Designing a minibinder against a Bacillaceae endospore appendage protein

The surface covered by the binder was an exposed β-strand edge, with the neighbouring strand and loops, on an endospore appendages core domain-containing protein from Bacillaceae. All structures and changes in binding described here came from computation, and none from measurement.

Target sequence: MASCSDCFDCFNTDTTVSCDFVKDKVCVGWSMPQGVNQDIYVTSGVNVFSSGFVAYDSGAAEFISVTFYNDGTQVGTPLIVYAGGSVSFTATNFTRIEVTVPDSEEGDISSGLVCLTPRYQVNCDAV

Starting binder, 63 residues: GWYQIRLSEDEDYVILKVKYEFPSGNILKLGFRFRKEKFSEEILKEQLEEIEEAFKEAEKENQ

Computed backbone of the complex, before any changes:
């Protein structure tokens, strides 16, 4: 009988790593006053990779800025979206998306849409 | 880093697609849509300048 002194079999680790991925489609309207910035998508600290878009549908501001963050660290630089337009993206390693609306007209409300299909690991255990 | 730019249009929009490859080999893909009635060569120039500035900053950070 083989002894445990050659414990390769005793450490029979499954070389297959099993990760659960959530793939979901999220579409939600965003709305905010001129001159503010606000998160339009936030995870609970889970890193996300996703394709999607942010649309700027209505408002007096000529453009808005879209910024991706990984927690407190900005990922890349802000993306400019002109009124009536949108930006589509394929991005990795972010936890939130922020829209910044510049000053425009007193009382103006900018609005639009954010849609994405985020993928994130919820459990990643050696099995 | 290198980037590639493609411009196209459909019935209602002008579409600007940008692909950026970081020094790490990671790829960022972006697509911008502009309403045709609001689009101009000036707006395109401004958008491209902002994209180029953003990529220069990303290269400085080595991220």
């Amino acid at each position: 009988m083989a002894s445990c002194s050659d414990c390769f079999d005793c450490f029979n680790t499954d070389t297959t790593v099993s990760c659960d991925f959530v793939k979901d489609k999220v579409c939600v309207g965003w709305s905010m006053p001129q001159g503010v910035n606000q998160d339009i998508y936030v995870t609970s600290g889970v890193n996300v990779f996703s394709s999607g878009f942010v649309a700027y549908d209505s408002g007096a501001a000529e453009f808005i800025s879209v910024t991706f963050y990984n927690d407190g660290t900005q990922v890349g630089t802000p993306l400019i979206v002109y009124a009536g337009g949108s930006v589509s993206f394929t991005a990795t390693n972010f936890t939130r998306i922020e829209v910044t609306v510049p000053d425009s007209e007193e009382g103006d409300i900018s609005s639009g849409l954010v849609c994405l299909t985020p993928r994130y690991q919820v459990n990643c255990d050696a099995v | 880093g290198w980037y590639q730019i493609r411009l196209s249009e459909d019935e209602d929009y002008v579409i600007l697609k940008v692909k950026y490859e970081f020094p790490s080999g990671n790829i960022l893909k972006l697509g911008f849509r502009f309403r045709k009635e609001k689009f101009s060569e000036e707006i395109l120039k401004e958008q491209l300048e902002e994209i180029e500035e953003a990529f220069k900053e990303a290269e400085k950070e080595n991220q």

In the starting model, the binder's third strand paired with the target through backbone hydrogen bonds, from Lys29, Gly31 and Arg33 to the target's Thr90, Ser88 and Ser86. The binder's helix lay alongside, over the target's Tyr82, Ile80 and Thr77.

1. The first candidate was F32M+E46I. The binder's Phe32, in the pairing strand, rested on the target's Val87, and Glu46, in the helix, hydrogen-bonded to the target's Tyr82. With both mutations, the binder's predicted hold on the target loosened. The complex could not be modelled reliably, leaving no new contacts to inspect. Losing either the rigid ring or the polar group might have been responsible.

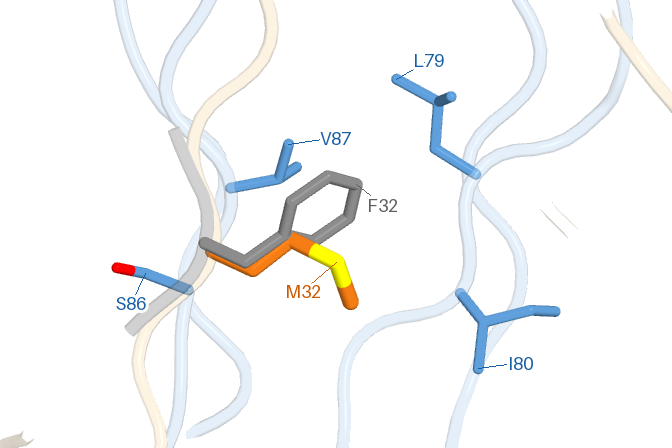
F32M, with the variant laid onto the earlier pose near Leu79, Ile80, Ser86 and Val87, showing the old side chain in gray, the new one in orange and target residues in blue. Throughout, dashed lines are the polar contacts of just the one model drawn; the text goes by what most predictions agree on, which may be fewer bonds.

2. E46N on its own shortened the helix side chain that hydrogen-bonded to the target's Tyr82. The predicted result was an improvement in binding, and this became the running best. Asn46 only grazed Tyr82, so the hydrogen bond was evidently dispensable. A neutral polar group may have been cheaper to hold at the interface than a carboxylate, particularly against an acidic target.

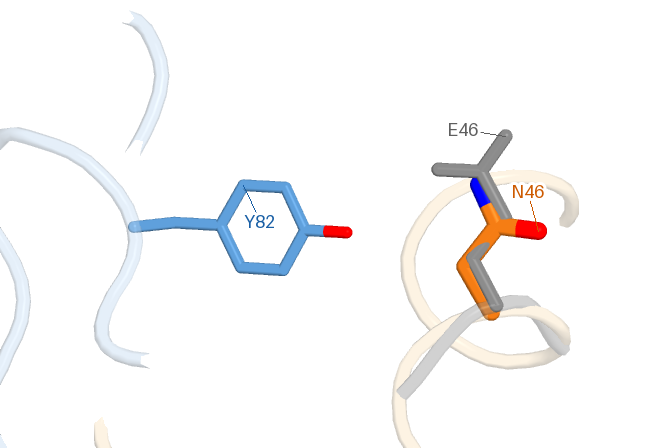
E46N beside the target's Tyr82.

3. G25A added a methyl group in the loop before the pairing strand, where the binder's glycine had no lasting contact with the target. Predicted binding improved greatly, and the mutation was carried forward. Ala25 itself merely brushed the target's Thr92, but its neighbour Asn26 now lay against the target's Val75 and hydrogen-bonded to Thr92, including backbone to backbone. Alanine is more restricted than glycine, and probably favoured a loop shape that extended the strand pairing.

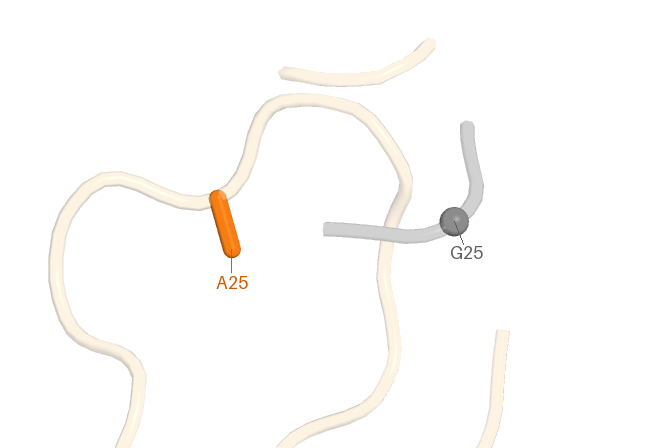
G25A, with the old binder laid onto the new pose and no target residue near enough to draw.

4. N26E altered that neighbour, which touched the target's Val75 and hydrogen-bonded to Thr92 and Asn93. The computed verdict was strongly detrimental. Glu26 kept no stable contact, and the damage spread: the binder's Ile27 left the target's Phe68, and Leu28 lost its backbone bond and packing with Thr90. Longer, charged and lacking a side-chain donor, glutamate apparently could not secure this end of the strand.

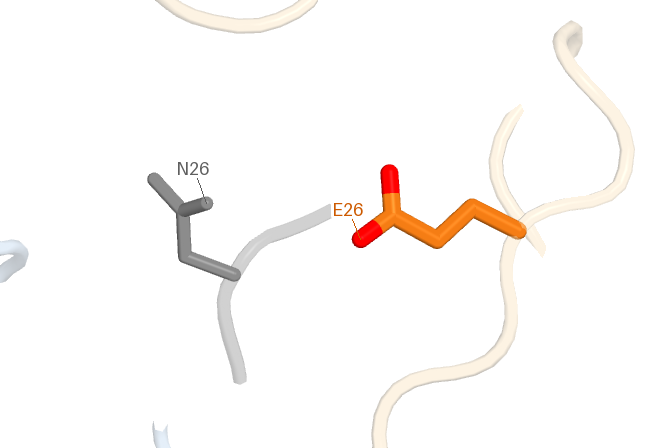
N26E, with the old binder laid onto the new pose and no target residue within drawing distance.

5. K29L replaced a strand lysine that bonded through its backbone to the target's Thr90 and leaned against it. The candidate came out level with the running best in the prediction and was not adopted. Leu29 kept both interactions, suggesting that the backbone mattered more here than the charge. A hydrogen bond from the binder's Gln47 to the backbone of the target's Ile80 also appeared, without evident benefit.

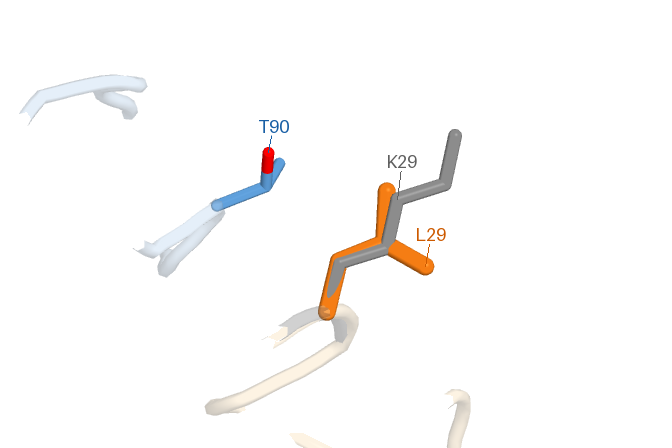
K29L next to the target's Thr90.

6. L30R put a charged residue in place of the strand leucine nestled against the target's Leu79 and Phe89. The modelled binder bound much worse. Arg30 made only glancing contact with the target's Leu79, Ser88 and Thr90, the pose shifted, and the binder's Asn26 lost Val75 and Thr92. Burying a guanidinium group among nonpolar side chains is costly, which probably drove the displacement.

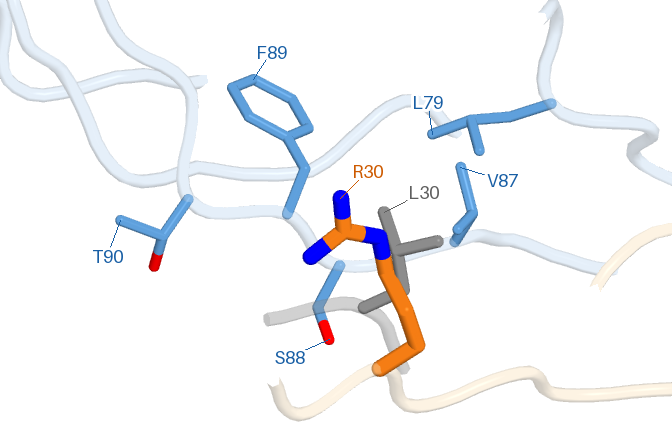
L30R with the target's Leu79, Val87, Ser88, Phe89 and Thr90.

7. G31S gave a side chain to the strand glycine whose backbone hydrogen-bonded to the target's Ser88. The predicted grip was essentially unchanged, and glycine stayed. Ser31 preserved the backbone pairing but lost an additional bond to Ser88, while the binder's Gln47 again reached Ile80. There seemed to be room for a small side chain, but no reward for it.

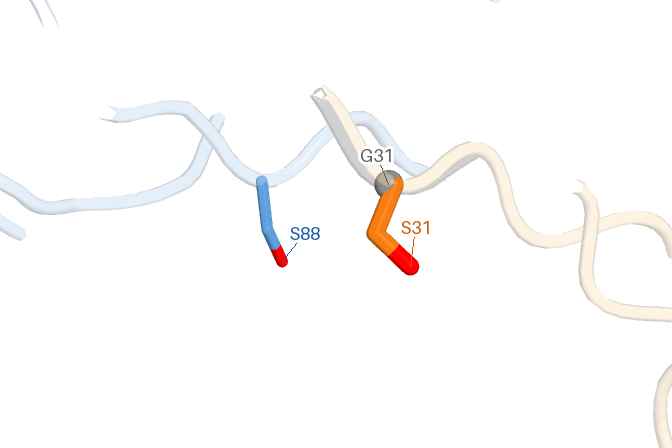
G31S opposite the target's Ser88.

8. E50N+E61Q neutralised two helix glutamates: Glu50 lay against the target's Ile80, while Glu61 had no persistent partner. Together they brought a predicted gain in binding and became part of the running best. Asn50 scarcely reached Ile80, and Gln61 still had no partner. The Gln47 bond to Ile80 formed, and the binder's Asn26 gave up a bond to Thr92. These contacts explained little; reduced repulsion from the acidic target was plausible, but neither mutation could be credited alone.

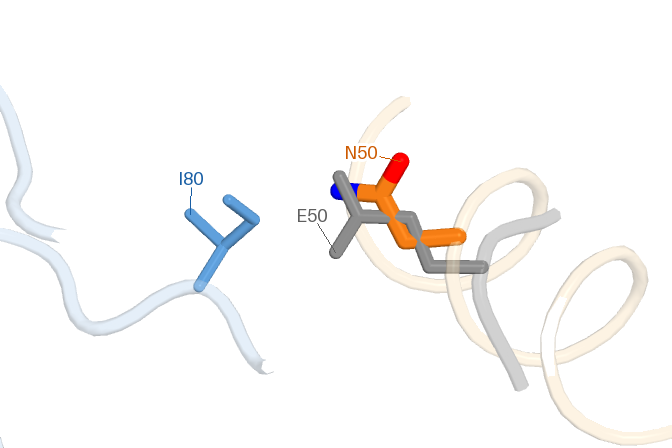
E50N near the target's Ile80.

9. L28G+L30S stripped back two strand leucines. Leu28 paired with and lay against the target's Thr90, and Leu30 contacted Leu79 and Phe89. Predicted binding weakened sharply, and no trustworthy pose emerged. Serine would leave the hydrophobic patch uncovered, and glycine would make the strand more flexible, though their separate costs were unknown.

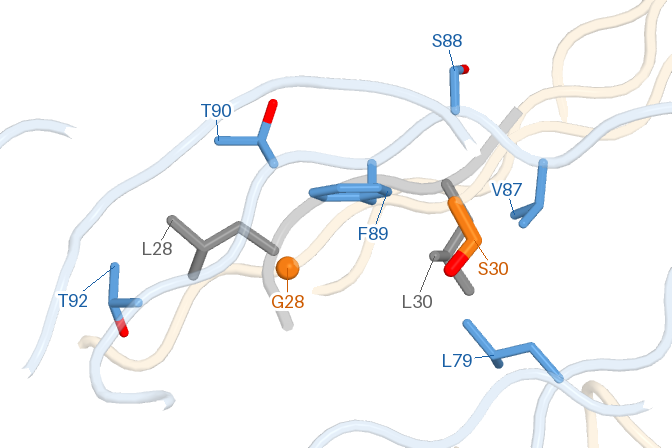
L28G+L30S, with the variant laid onto the earlier pose near the target's Leu79, Val87, Ser88, Phe89, Thr90 and Thr92.

10. N26L+R35E changed both ends of the pairing segment, where Asn26 met the target's Val75 and Thr92, and Arg35 rested on Gly84. The pair was predicted to be severely detrimental, and the binder could not be placed with confidence. The cost of losing asparagine would fit candidate 4, but reversing the charge at position 35 could also have contributed.

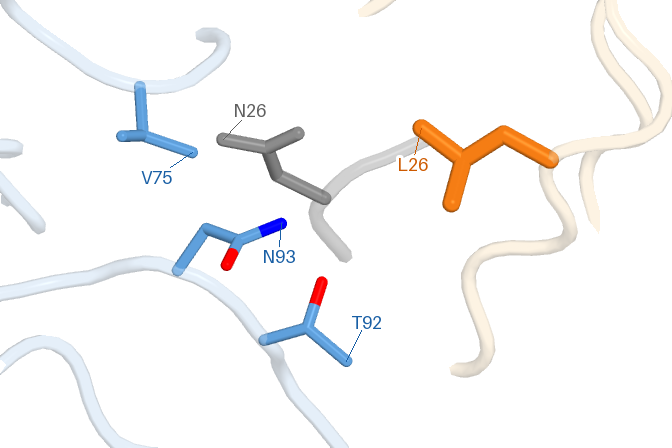
N26L, with the variant laid onto the earlier pose beside the target's Val75, Thr92 and Asn93.

11. E53D shortened a helix glutamate that had no regular contact with the target. In the prediction, it fell behind the running best. Yet Asp53 skimmed the target's Thr77, the binder's Ala54 gained a backbone hydrogen bond to Thr77, and Gln61 bonded to the backbone of the target's Gln74 and Gly76. The contacts did not explain the loss, although aspartate's poorer helix propensity might.

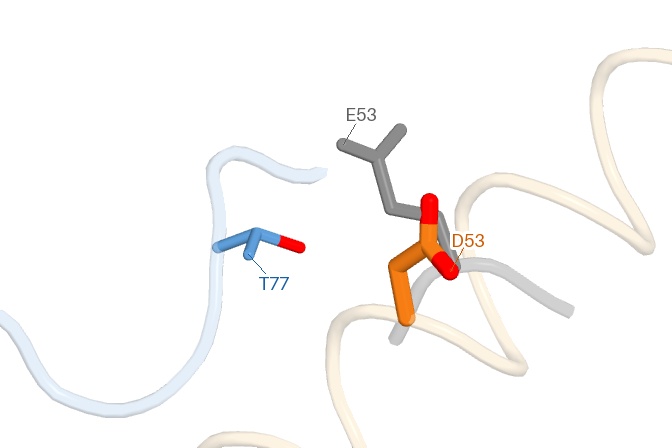
E53D near the target's Thr77.

12. F32I exchanged the strand's aromatic ring, then seated on the target's Leu79 and Val87, for a β-branched side chain. The model indicated far poorer binding. Ile32 made only faint contact with the target's Ile80, Ser86 and Val87. Hydrophobicity alone seemed insufficient; the site probably needed a ring's reach and broad face, consistent with candidate 1.

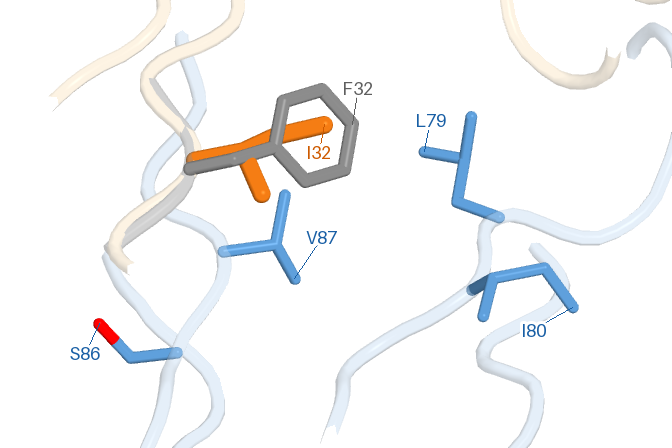
F32I among the target's Leu79, Ile80, Ser86 and Val87.

13. K29T+R33H replaced two basic strand residues whose backbones paired with the target's Thr90 and Ser86, respectively. The computed hold stayed about the same, so neither was kept. Both pairings survived, Thr29 added a hydrogen bond to Thr90, and the binder's Asn26 regained one to Thr92. Such exposed bonds may offer little over bonds to water.

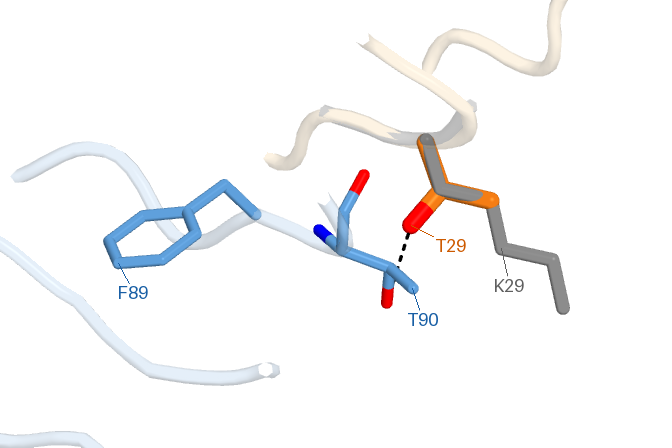
K29T beside the target's Phe89 and Thr90.

14. L28I swapped in an isomer of the leucine that paired with and touched the target's Thr90. No real change in binding was predicted, and leucine remained. Ile28 reproduced both contacts, so this position appeared to accept either aliphatic shape.

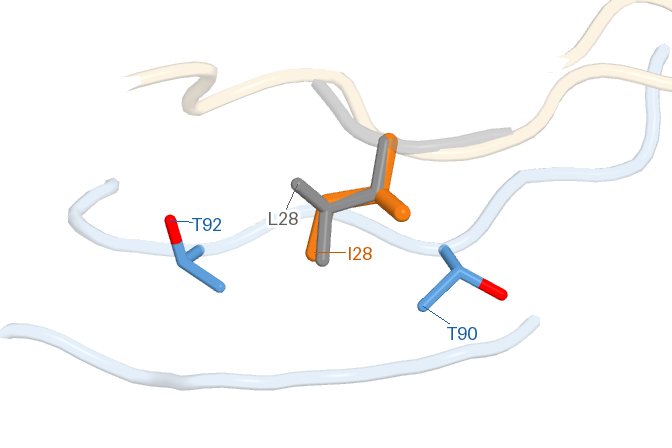
L28I with the target's Thr90 and Thr92.

15. K29Y+N50Q enlarged the strand residue paired with the target's Thr90 and the helix residue just reaching Ile80. Predicted binding declined. Tyr29 kept the backbone bond, Gln50 sat more fully against Ile80, and the binder's Asn26 recovered a bond to Thr92. Nothing in those contacts accounted for the decline, and either mutation could have caused it.

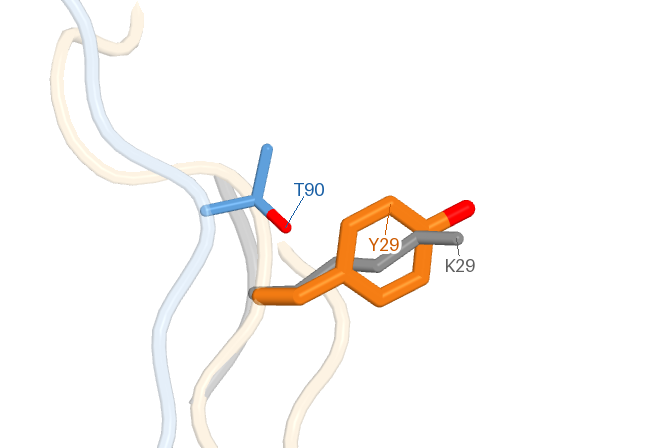
K29Y next to the target's Thr90.

16. F32Y+A58L added a hydroxyl to the ring lying on the target's Leu79 and Val87, and enlarged a helix alanine with no sustained target contact. The computed verdict was beneficial, and both were kept. Tyr32 stayed on Val87 but left Leu79, while the binder's Leu30 also reached Val87. Leu58 covered the target's Val75 and Gly76, and Gln61 bonded to the backbone of Gln74 and Gly76. Keeping a ring while adding nonpolar contact at the loop could explain the gain, though neither mutation was tried alone.

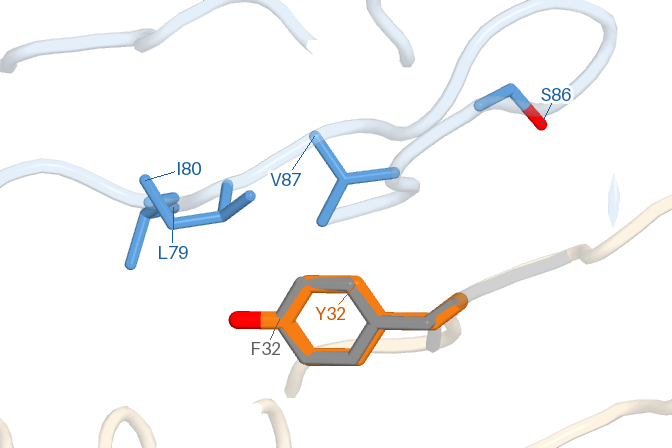
F32Y with the target's Leu79, Ile80, Ser86 and Val87.

Candidate 16 was the best overall, carrying G25A+F32Y+E46N+E50N+A58L+E61Q. It had a confidently modelled interface and was predicted to bind far better than the starting design.

Final sequence: GWYQIRLSEDEDYVILKVKYEFPSANILKLGYRFRKEKFSEEILKNQLENIEEAFKELEKQNQ

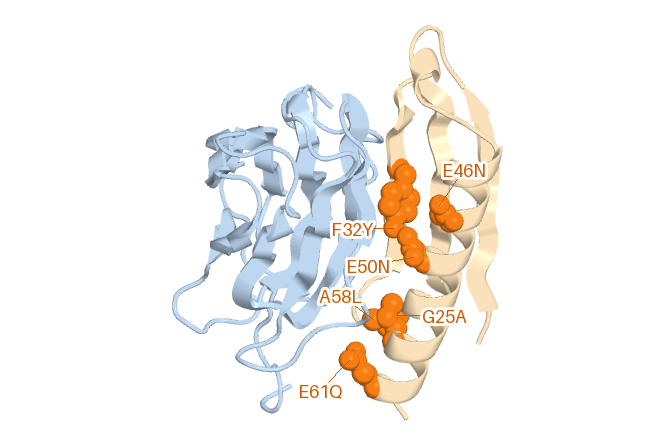
The final complex, with the target in pale blue, the binder in pale orange and side chains that differ from the start as orange spheres.

The predictions favoured a binder that paired its backbone with the target's Ser86, Ser88, Thr90 and Thr92, with Ala25 and Asn26 in the loop leading into that strand. Beside the pairing, the target's Leu79, Val87 and Phe89 were best covered by leucine at binder position 30 and an aromatic ring at 32. Position 28 accepted leucine or isoleucine, 29 tolerated leucine or threonine, 31 serine, and 33 histidine alongside Thr29. The binder's Phe34 and Ile43 against Tyr82 persisted but were never varied.

Along the helix, the models preferred neutral asparagine at 46. They also favoured Asn50 with Gln61, and Leu58 over the target's Val75 and Gly76 with Tyr32, each supported only as a pair. They argued against glutamate at 26, arginine at 30, isoleucine at 32, aspartate at 53 and trimming both strand leucines. Extra hydrogen bonds alone were a poor guide to predicted binding.